# Side-chain choices in a minibinder against HicA

This site on the bacterial protein HicA posed a mixed chemical problem: arginine and lysine, whose charges are costly to take out of water, lay beside histidine, proline and tyrosine rings. A 73-residue helical minibinder had to match that surface across strands, loops and a helix.

Target sequence: MNKSHRSTLLAIFSLPVPATLEWRKIESLFVALGAQTIEGNGSRVRFELNGIIGTFHRPHPAKEAKPYQVKDARAFLENAGVKP

Starting binder: QNNLSEAERQEIIARNPEMMAKAFEIKAIKQASSSKAAIARVEALEDEAFLINFSLPNEESDKAKEVYDFIMQ

Predicted starting complex, target first:
């Protein structure tokens, strides 16, 4: 996990959650942690990590994840046993 | 997260009726069936609810998502 992934991890666990975090960085972090990516229709995407499934929608046309998506990403990582 | 009162949740539902109607329908479908057709309908409703929610300002989007998830429990 590189410095960029570490920075993204810390941002996901920040209080308050950022409104400026790009979804592509969240997704890149998930893959770097070993999550399996399962593509759905349209913007839908699932990740499996350590037996935990997280379902998300990729933002479009904006690049930034909504704060609730960052909160959902945090919950997914916590449930999968990842800590900042 | 999950700090909204019942009165606040009802107000948010009133402001976001289309999105919350989808949440209620999803809950009802999931309670009734796990068929492939039911799964496909649920996913379509979730995708529609996402589009509505993504169009909201961040503060309202957060509140709406919290109520949506509460309904889905």
């Amino acid at each position: 996990m590189n410095k960029s992934h570490r920075s993204t991890l810390l941002a996901i666990f920040s209080l308050p959650v950022p409104a400026t975090l790009e979804w592509r960085k969240i997704e890149s972090l998930f893959v770097a942690l070993g999550a399996q990516t399962i593509e759905g229709n349209g913007s839908r995407v699932r990740f499996e990590l350590n037996g935990i499934i997280g379902t998300f929608h990729r933002p479009h046309p904006a690049k930034e994840a909504k704060p609730y998506q960052v909160k959902d990403a945090r919950a997914f990582l916590e449930n999968a046993g990842v800590k900042p | 997260q999950n700090n909204l009162s019942e009165a606040e949740r009802q107000e948010i539902i009133a402001r976001n009726p289309e999105m919350m109607a989808k949440a209620f329908e999803i809950k009802a479908i999931k309670q009734a069936s796990s068929s492939k057709a039911a799964i496909a309908r649920v996913e379509a409703l979730e995708d529609e609810a996402f589009l509505i929610n993504f169009s909201l300002p961040n503060e309202e989007s957060d509140k709406a998502k919290e109520v949506y998830d509460f309904i889905m429990q």

Every structure and binding outcome described here was computed, not measured.

Initially, binder helix 3 gathered Glu43, Glu46 and Asp47 around target Arg44, with Phe50 against target His57 and Phe54 on the adjoining loop. The binder's next loop and helix 4 met target Lys66, Pro67, Tyr68 and Lys71. Each variant below mutated the working design, meaning the best binder up to that point.

## 1. Position 65

Tyrosine in place of Lys65 appeared detrimental to predicted binding. The helix 4 lysine had rested against target Tyr68. Tyrosine kept that contact and added a hydrogen bond to target Asp72, so the contacts did not explain the decline.

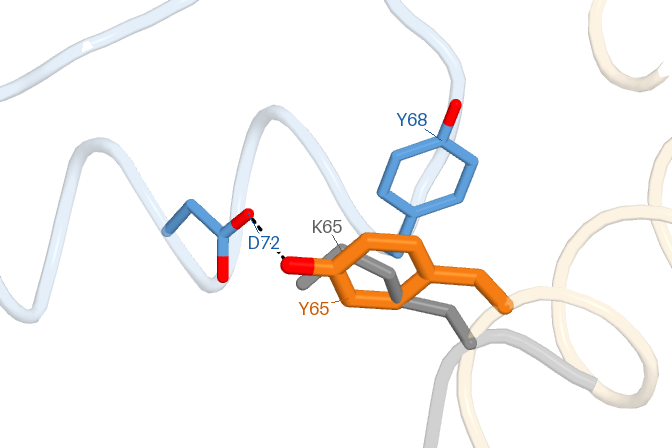
Tyrosine in place of Lys65 beside target Tyr68 and Asp72, with the old side chain gray, the new one orange and target residues blue. In every panel, a dashed line is a polar contact in that particular model; only those that persist from model to model count as bonds in the text.

## 2. Positions 47 and 54

Asparagine in place of Asp47, with tryptophan in place of Phe54, seemed to leave predicted affinity far lower. Asp47 had formed a salt bridge with target Arg44, and Phe54 had covered target Pro59, Ala62 and Lys66. The variant could not be placed reliably on HicA. Lost charge, added bulk or both could have been responsible.

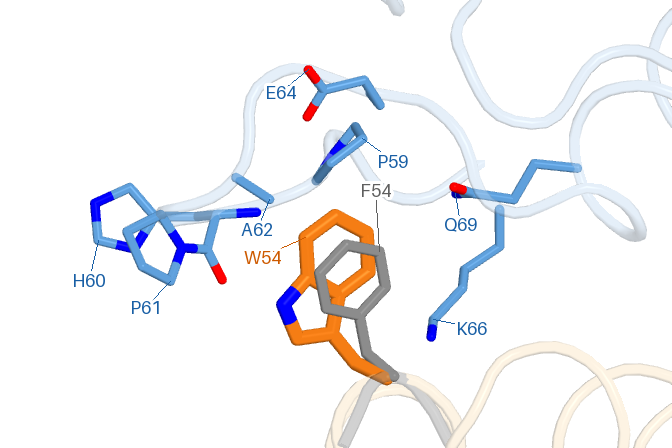
Tryptophan in place of Phe54, overlaid on the earlier pose near target Pro59, Ala62 and Lys66.

## 3. Position 47

With serine in place of Asp47, the modelled binder engaged HicA far less strongly than the working design did. Aspartate had both paired with target Arg44 and hydrogen-bonded to target His57, and without it no dependable pose emerged. Serine probably lacked the charge and reach to serve those partners.

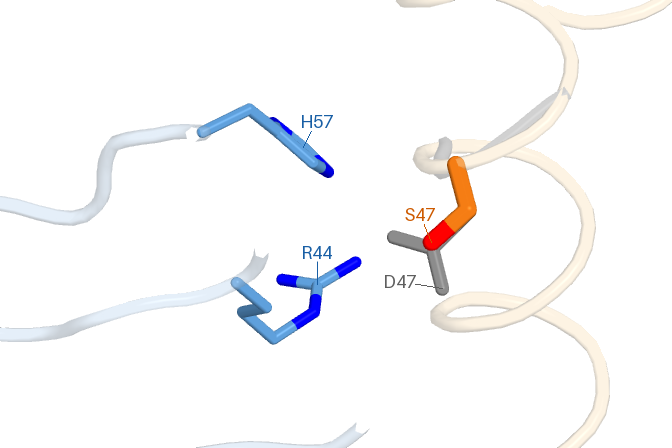
Serine in place of Asp47, overlaid on the earlier pose beside target Arg44 and His57.

## 4. Positions 43 and 47

The calculation placed aspartate in place of Glu43, with histidine in place of Asp47, below the working design. Both original residues had engaged target Arg44. The binder now sat differently, with Asp43 against target Pro67 and Tyr68, and His47 touching target Tyr68 and hydrogen-bonding to Asp72. This suggested that the original acids helped set its orientation.

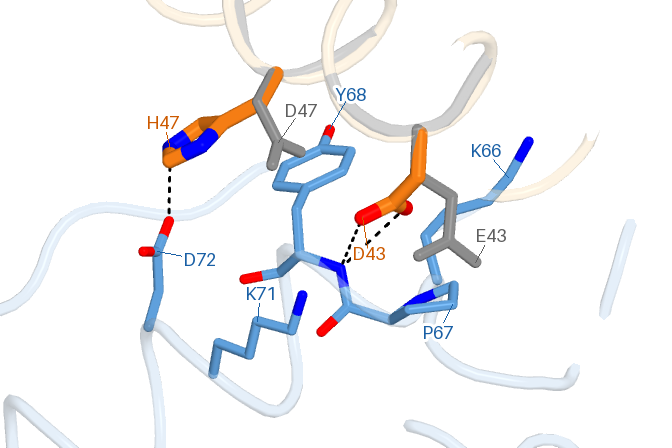
Aspartate in place of Glu43 and histidine in place of Asp47 near target Pro67, Tyr68 and Asp72, with the old binder overlaid on the new pose.

## 5. Position 54

Put simply, leucine in place of Phe54 was predicted to make the binder stick more tightly. Leucine retained contact with target Pro59 but traded packing against Ala62 and Lys66 for His57. A smaller, branched side chain may have fitted better where the target's strand met its loop. This variant became the working design.

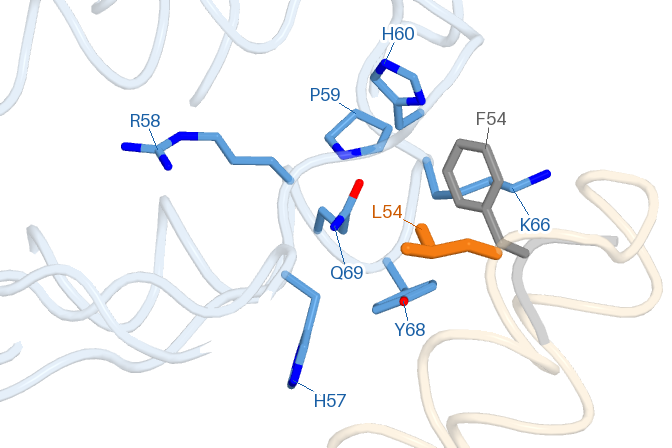
Leucine in place of Phe54 among target His57, Pro59 and Lys66.

## 6. Position 58

The prediction for aspartate in place of Asn58 was a setback. This helix 4 position stayed against target Pro67, while its hydrogen bond to Lys66 became a salt bridge. Elsewhere, binder Phe50 left target Tyr68 for Arg58 and Pro59. The new charge pair may not have repaid the cost of stripping water from a carboxylate.

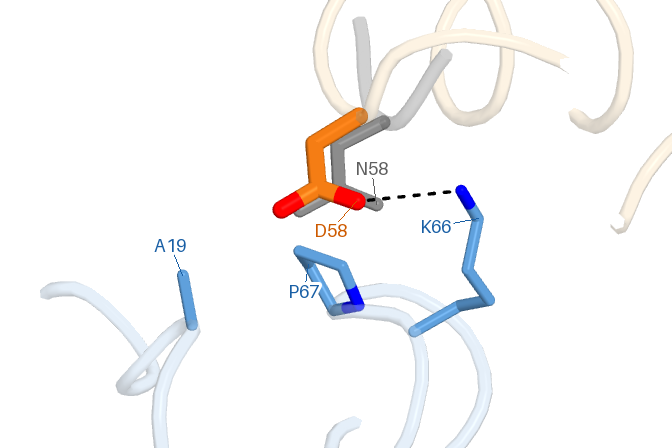
Aspartate in place of Asn58 beside target Lys66 and Pro67.

## 7. Positions 54 and 57

Tyrosine in place of Leu54, with glutamine in place of Pro57, appeared to harm modelled binding. Tyrosine recovered the earlier phenylalanine's contacts and hydrogen-bonded to the backbone of target Glu64, but gave up target His57. Binder loop position 57 only grazed target Lys66 either way. An aromatic ring may again have fitted less well, although removing proline could also have loosened the loop.

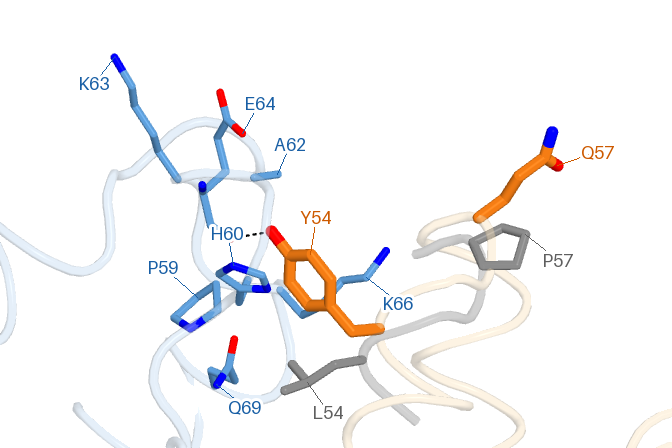
Tyrosine in place of Leu54 and glutamine in place of Pro57 near target Pro59, Glu64 and Lys66.

## 8. Positions 43 and 56

It seemed that arginine in place of Glu43, with valine in place of Leu56, left computed affinity much lower. Glu43 had lain against target Arg44, and the Leu56 backbone had hydrogen-bonded to target Lys66. No trustworthy complex emerged. Repulsion between the arginines was plausible, but could not be separated from the loop mutation's effect.

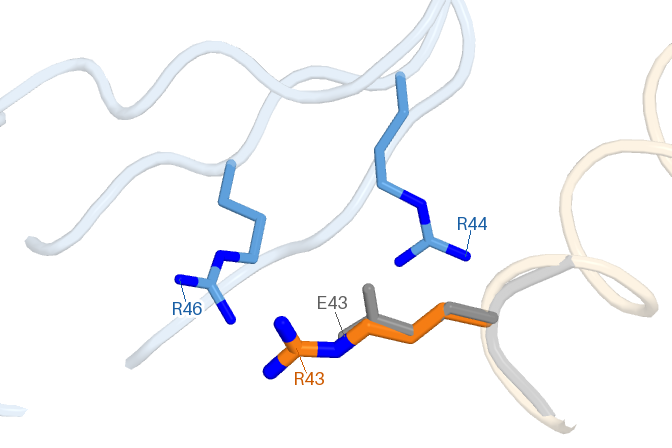
Arginine in place of Glu43, overlaid on the earlier pose near target Arg44 and Arg46.

## 9. Positions 50 and 62

With tyrosine in place of Phe50 and valine in place of Asp62, the binder was predicted to engage HicA far more weakly than the working design. Phe50 had touched target His57 and Tyr68, while Asp62 had bonded to the target's Tyr68 backbone and paired with Lys71. The new pose was too uncertain to show which mutation mattered.

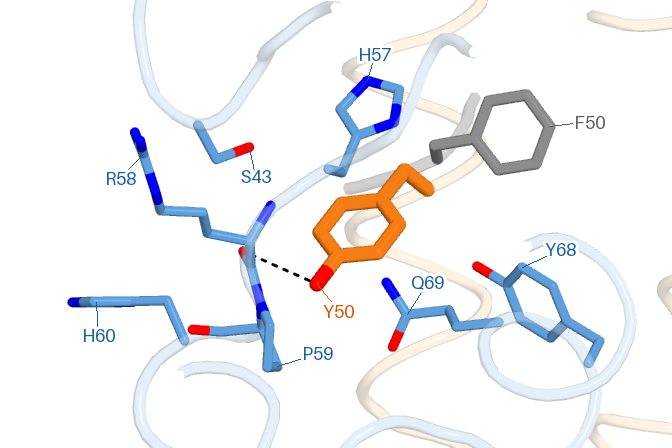
Tyrosine in place of Phe50 near target His57, Pro59 and Tyr68.

## 10. Positions 51 and 54

Modelling put glutamate in place of Leu51, with glutamine in place of Leu54, above the working design. Leu51 had hardly reached target Ser43, and Leu54 had leaned on target His57 and Pro59. Both new residues hydrogen-bonded to target His60, with Gln54 also packing against it and bonding to its backbone. Polar partners apparently suited this loop histidine, and the pair was carried forward.

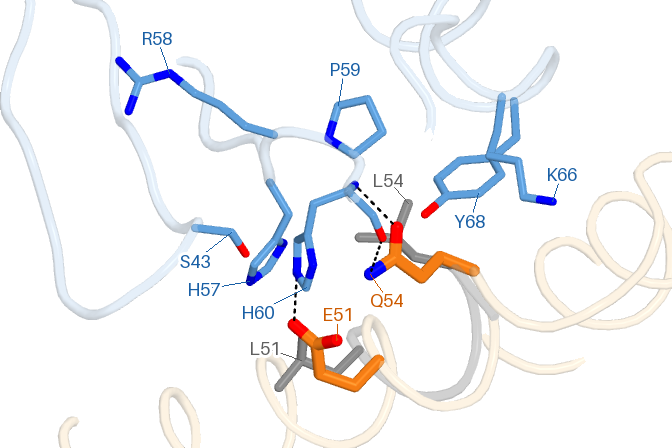
Glutamate in place of Leu51 and glutamine in place of Leu54 near target Ser43, Pro59 and His60.

## 11. Positions 50 and 61

Leucine in place of Phe50, with alanine in place of Ser61, made the modelled binder stick far less tightly. Leucine still met target His57, and alanine settled against target Lys66, which serine had only brushed. However, binder Gln54 lost its hold on target His60. That indirect loss may have outweighed new contacts with target Pro59 and Tyr68.

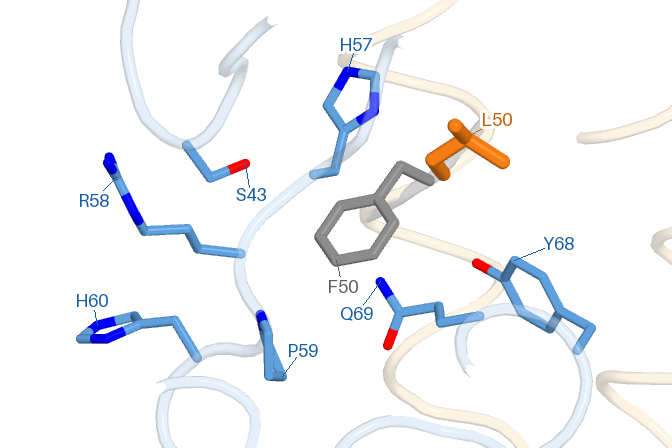
Leucine in place of Phe50 near target His57, Pro59 and His60.

## 12. Positions 30 and 55

The computed verdict on glutamine in place of Lys30, with lysine in place of Ser55, was an improvement. Neither position, in helices 2 and 3 respectively, touched HicA consistently before or after. Binder Phe50 gained contact with target Pro59, but the contacts offered no direct explanation. Both mutations joined the working design.

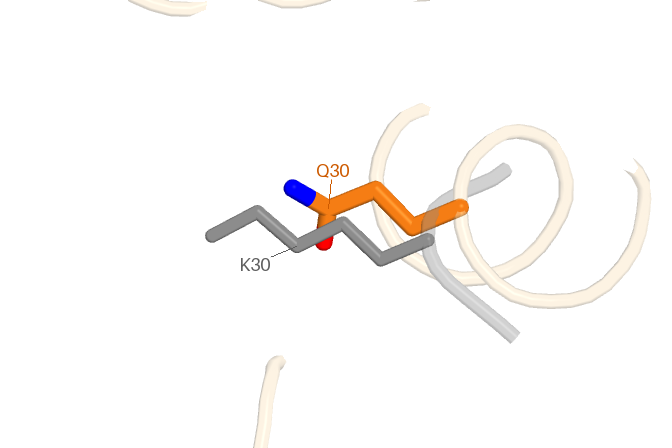
Glutamine in place of Lys30, with no target residue close enough to draw.

## 13. Position 64

Valine in place of Ala64 appeared inconsequential for predicted binding. Neither side chain made lasting contact with HicA from this helix 4 position, which probably explained the tolerance. Alanine was retained.

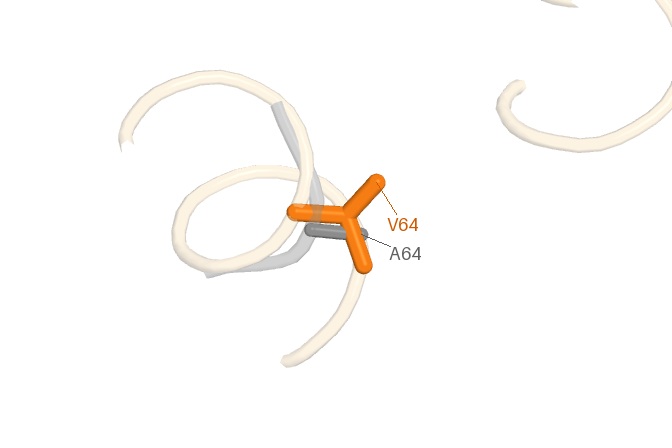
Valine in place of Ala64, with no target residue near enough to show.

## 14. Position 62

Serine in place of Asp62 seemed to leave expected affinity about where it was. The salt bridge to target Lys71 and the hydrogen bond to the Tyr68 backbone disappeared, and serine merely skimmed target Pro67 and Tyr68. Those bonds may have offered little advantage over contact with water. Aspartate stayed in the working design.

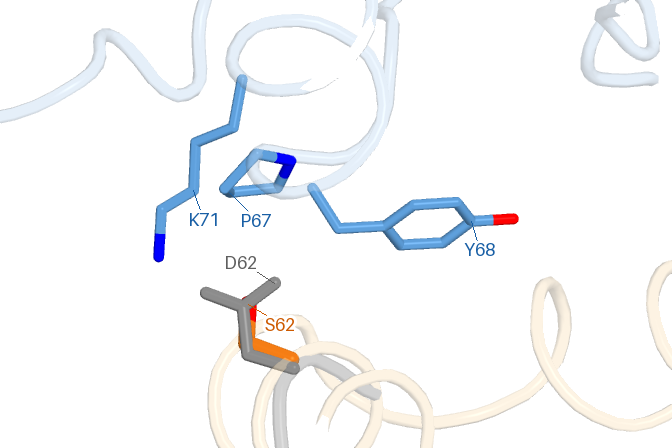
Serine in place of Asp62 beside target Pro67, Tyr68 and Lys71.

## 15. Position 50

The variant with serine in place of Phe50 engaged HicA less strongly in the model than the working design did. The ring had spanned target His57, Arg58 and Pro59, whereas serine reached only His57. Binder Gln54 also stopped packing against target His60. A broad nonpolar face probably covered this patch better.

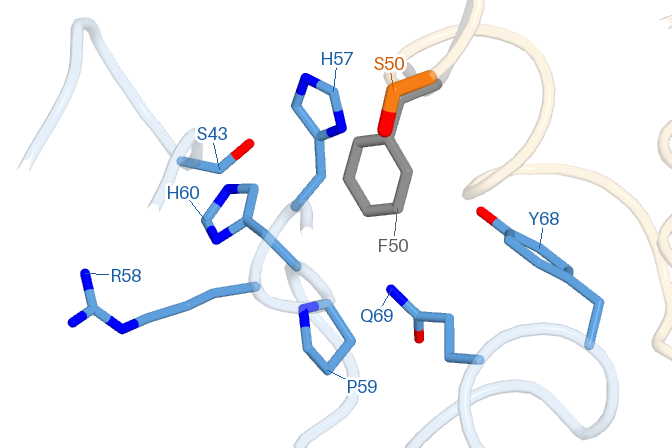
Serine in place of Phe50 near target His57, Arg58 and Pro59.

## 16. Positions 46 and 50

Computation ranked lysine in place of Glu46, with aspartate in place of Phe50, far below the working design. Glu46 had formed a salt bridge with target Arg44, and Phe50 had covered target His57 through Pro59. No reliable arrangement was found. Either reversing a charge beside arginine or putting one into a packing site could have been disruptive.

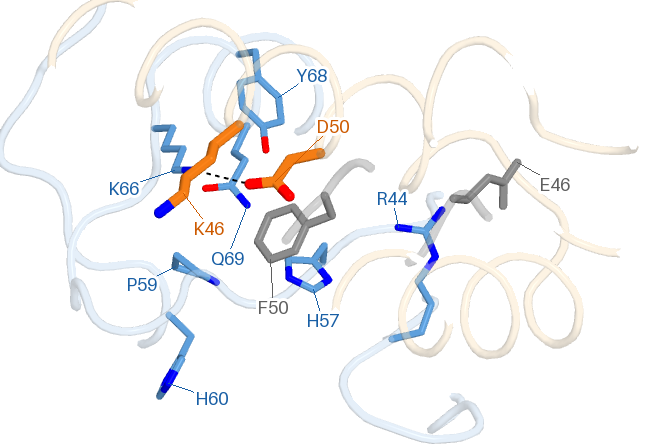
Lysine in place of Glu46 and aspartate in place of Phe50 near target Arg44, His57 and Pro59.

## 17. Position 42

Put simply, isoleucine in place of Val42 was predicted to leave the binder sticking much as before. Although next to binder Glu43 on helix 3, neither residue kept contact with HicA, so the extra carbon presumably had little to offer. Valine was kept.

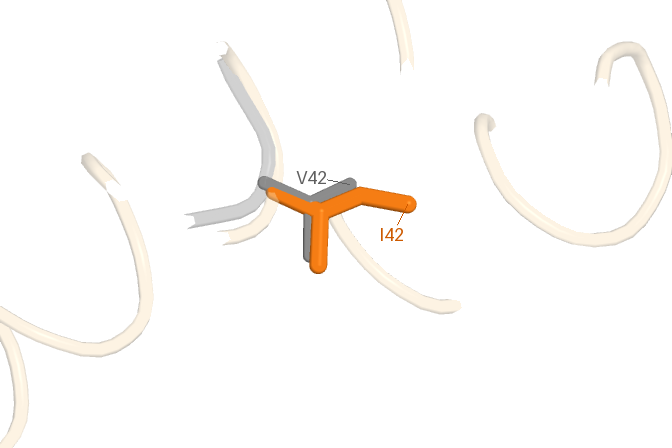
Isoleucine in place of Val42, with no target residue within drawing range.

## 18. Positions 50 and 58

Tyrosine in place of Phe50, with aspartate in place of Asn58, amounted to a predicted setback. Tyrosine stayed on target His57 but exchanged packing against Arg58 and Pro59 for a hydrogen bond to the Arg58 backbone. Binder Asp58 again paired with target Lys66, while binder Gln54 lost packing and a hydrogen bond with target His60. Aspartate alone had already been unfavorable, so tyrosine's share remained unclear.

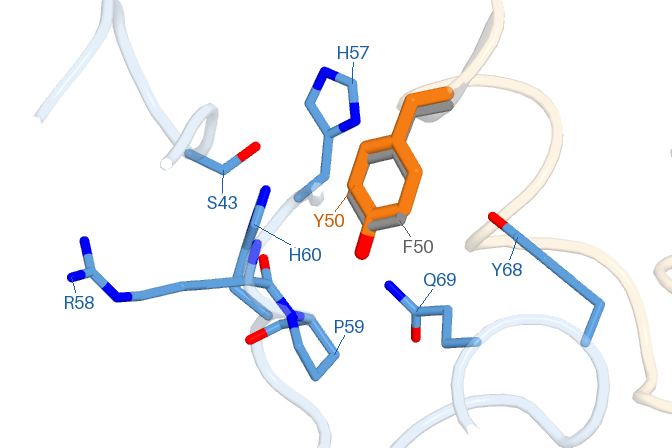
Tyrosine in place of Phe50 beside target His57, Arg58 and His60.

## The resulting design and the target's preferences

Variant 12 was the best overall, with a confidently modelled interface and far better predicted binding than the start. It carried glutamine in place of Lys30, glutamate in place of Leu51, glutamine in place of Phe54 and lysine in place of Ser55.

Final binder: QNNLSEAERQEIIARNPEMMAKAFEIKAIQQASSSKAAIARVEALEDEAFEINQKLPNEESDKAKEVYDFIMQ

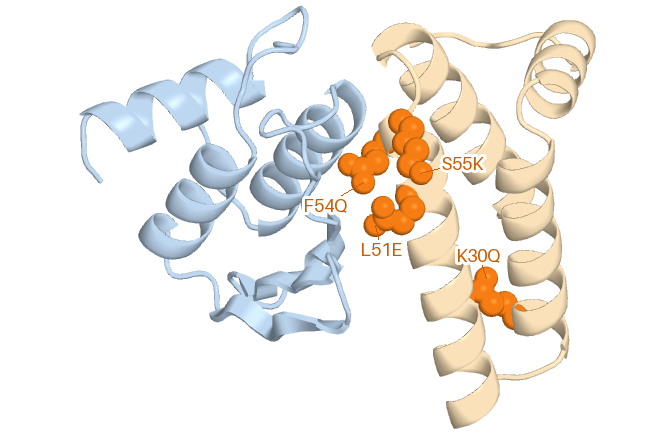
The final complex, with HicA pale blue, the binder pale orange and side chains that differ from the start as orange spheres.

The predictions favored an interface carried by binder helix 3, with Glu43, Glu46 and Asp47 around target Arg44. The evidence was firmest for Asp47, the only one of these mutated alone. Further along, they favored phenylalanine at position 50 across target His57 to Pro59, and the polar pair Glu51 and Gln54 at target His60. Gln30 and Lys55 helped as a pair, for unclear reasons. On helix 4, neutral Asn58 was preferred beside target Lys66, and Lys65 against target Tyr68, while position 62 tolerated serine.

The predictions disfavored variants that removed the acid at binder position 47, brought positive charge toward target Arg44, replaced binder Phe50 or put an aromatic ring at position 54, although several of these lessons rested on paired mutations. An added hydrogen bond or salt bridge was not enough in itself: the favored design gained polar contacts while keeping its acidic cluster and phenylalanine packing intact.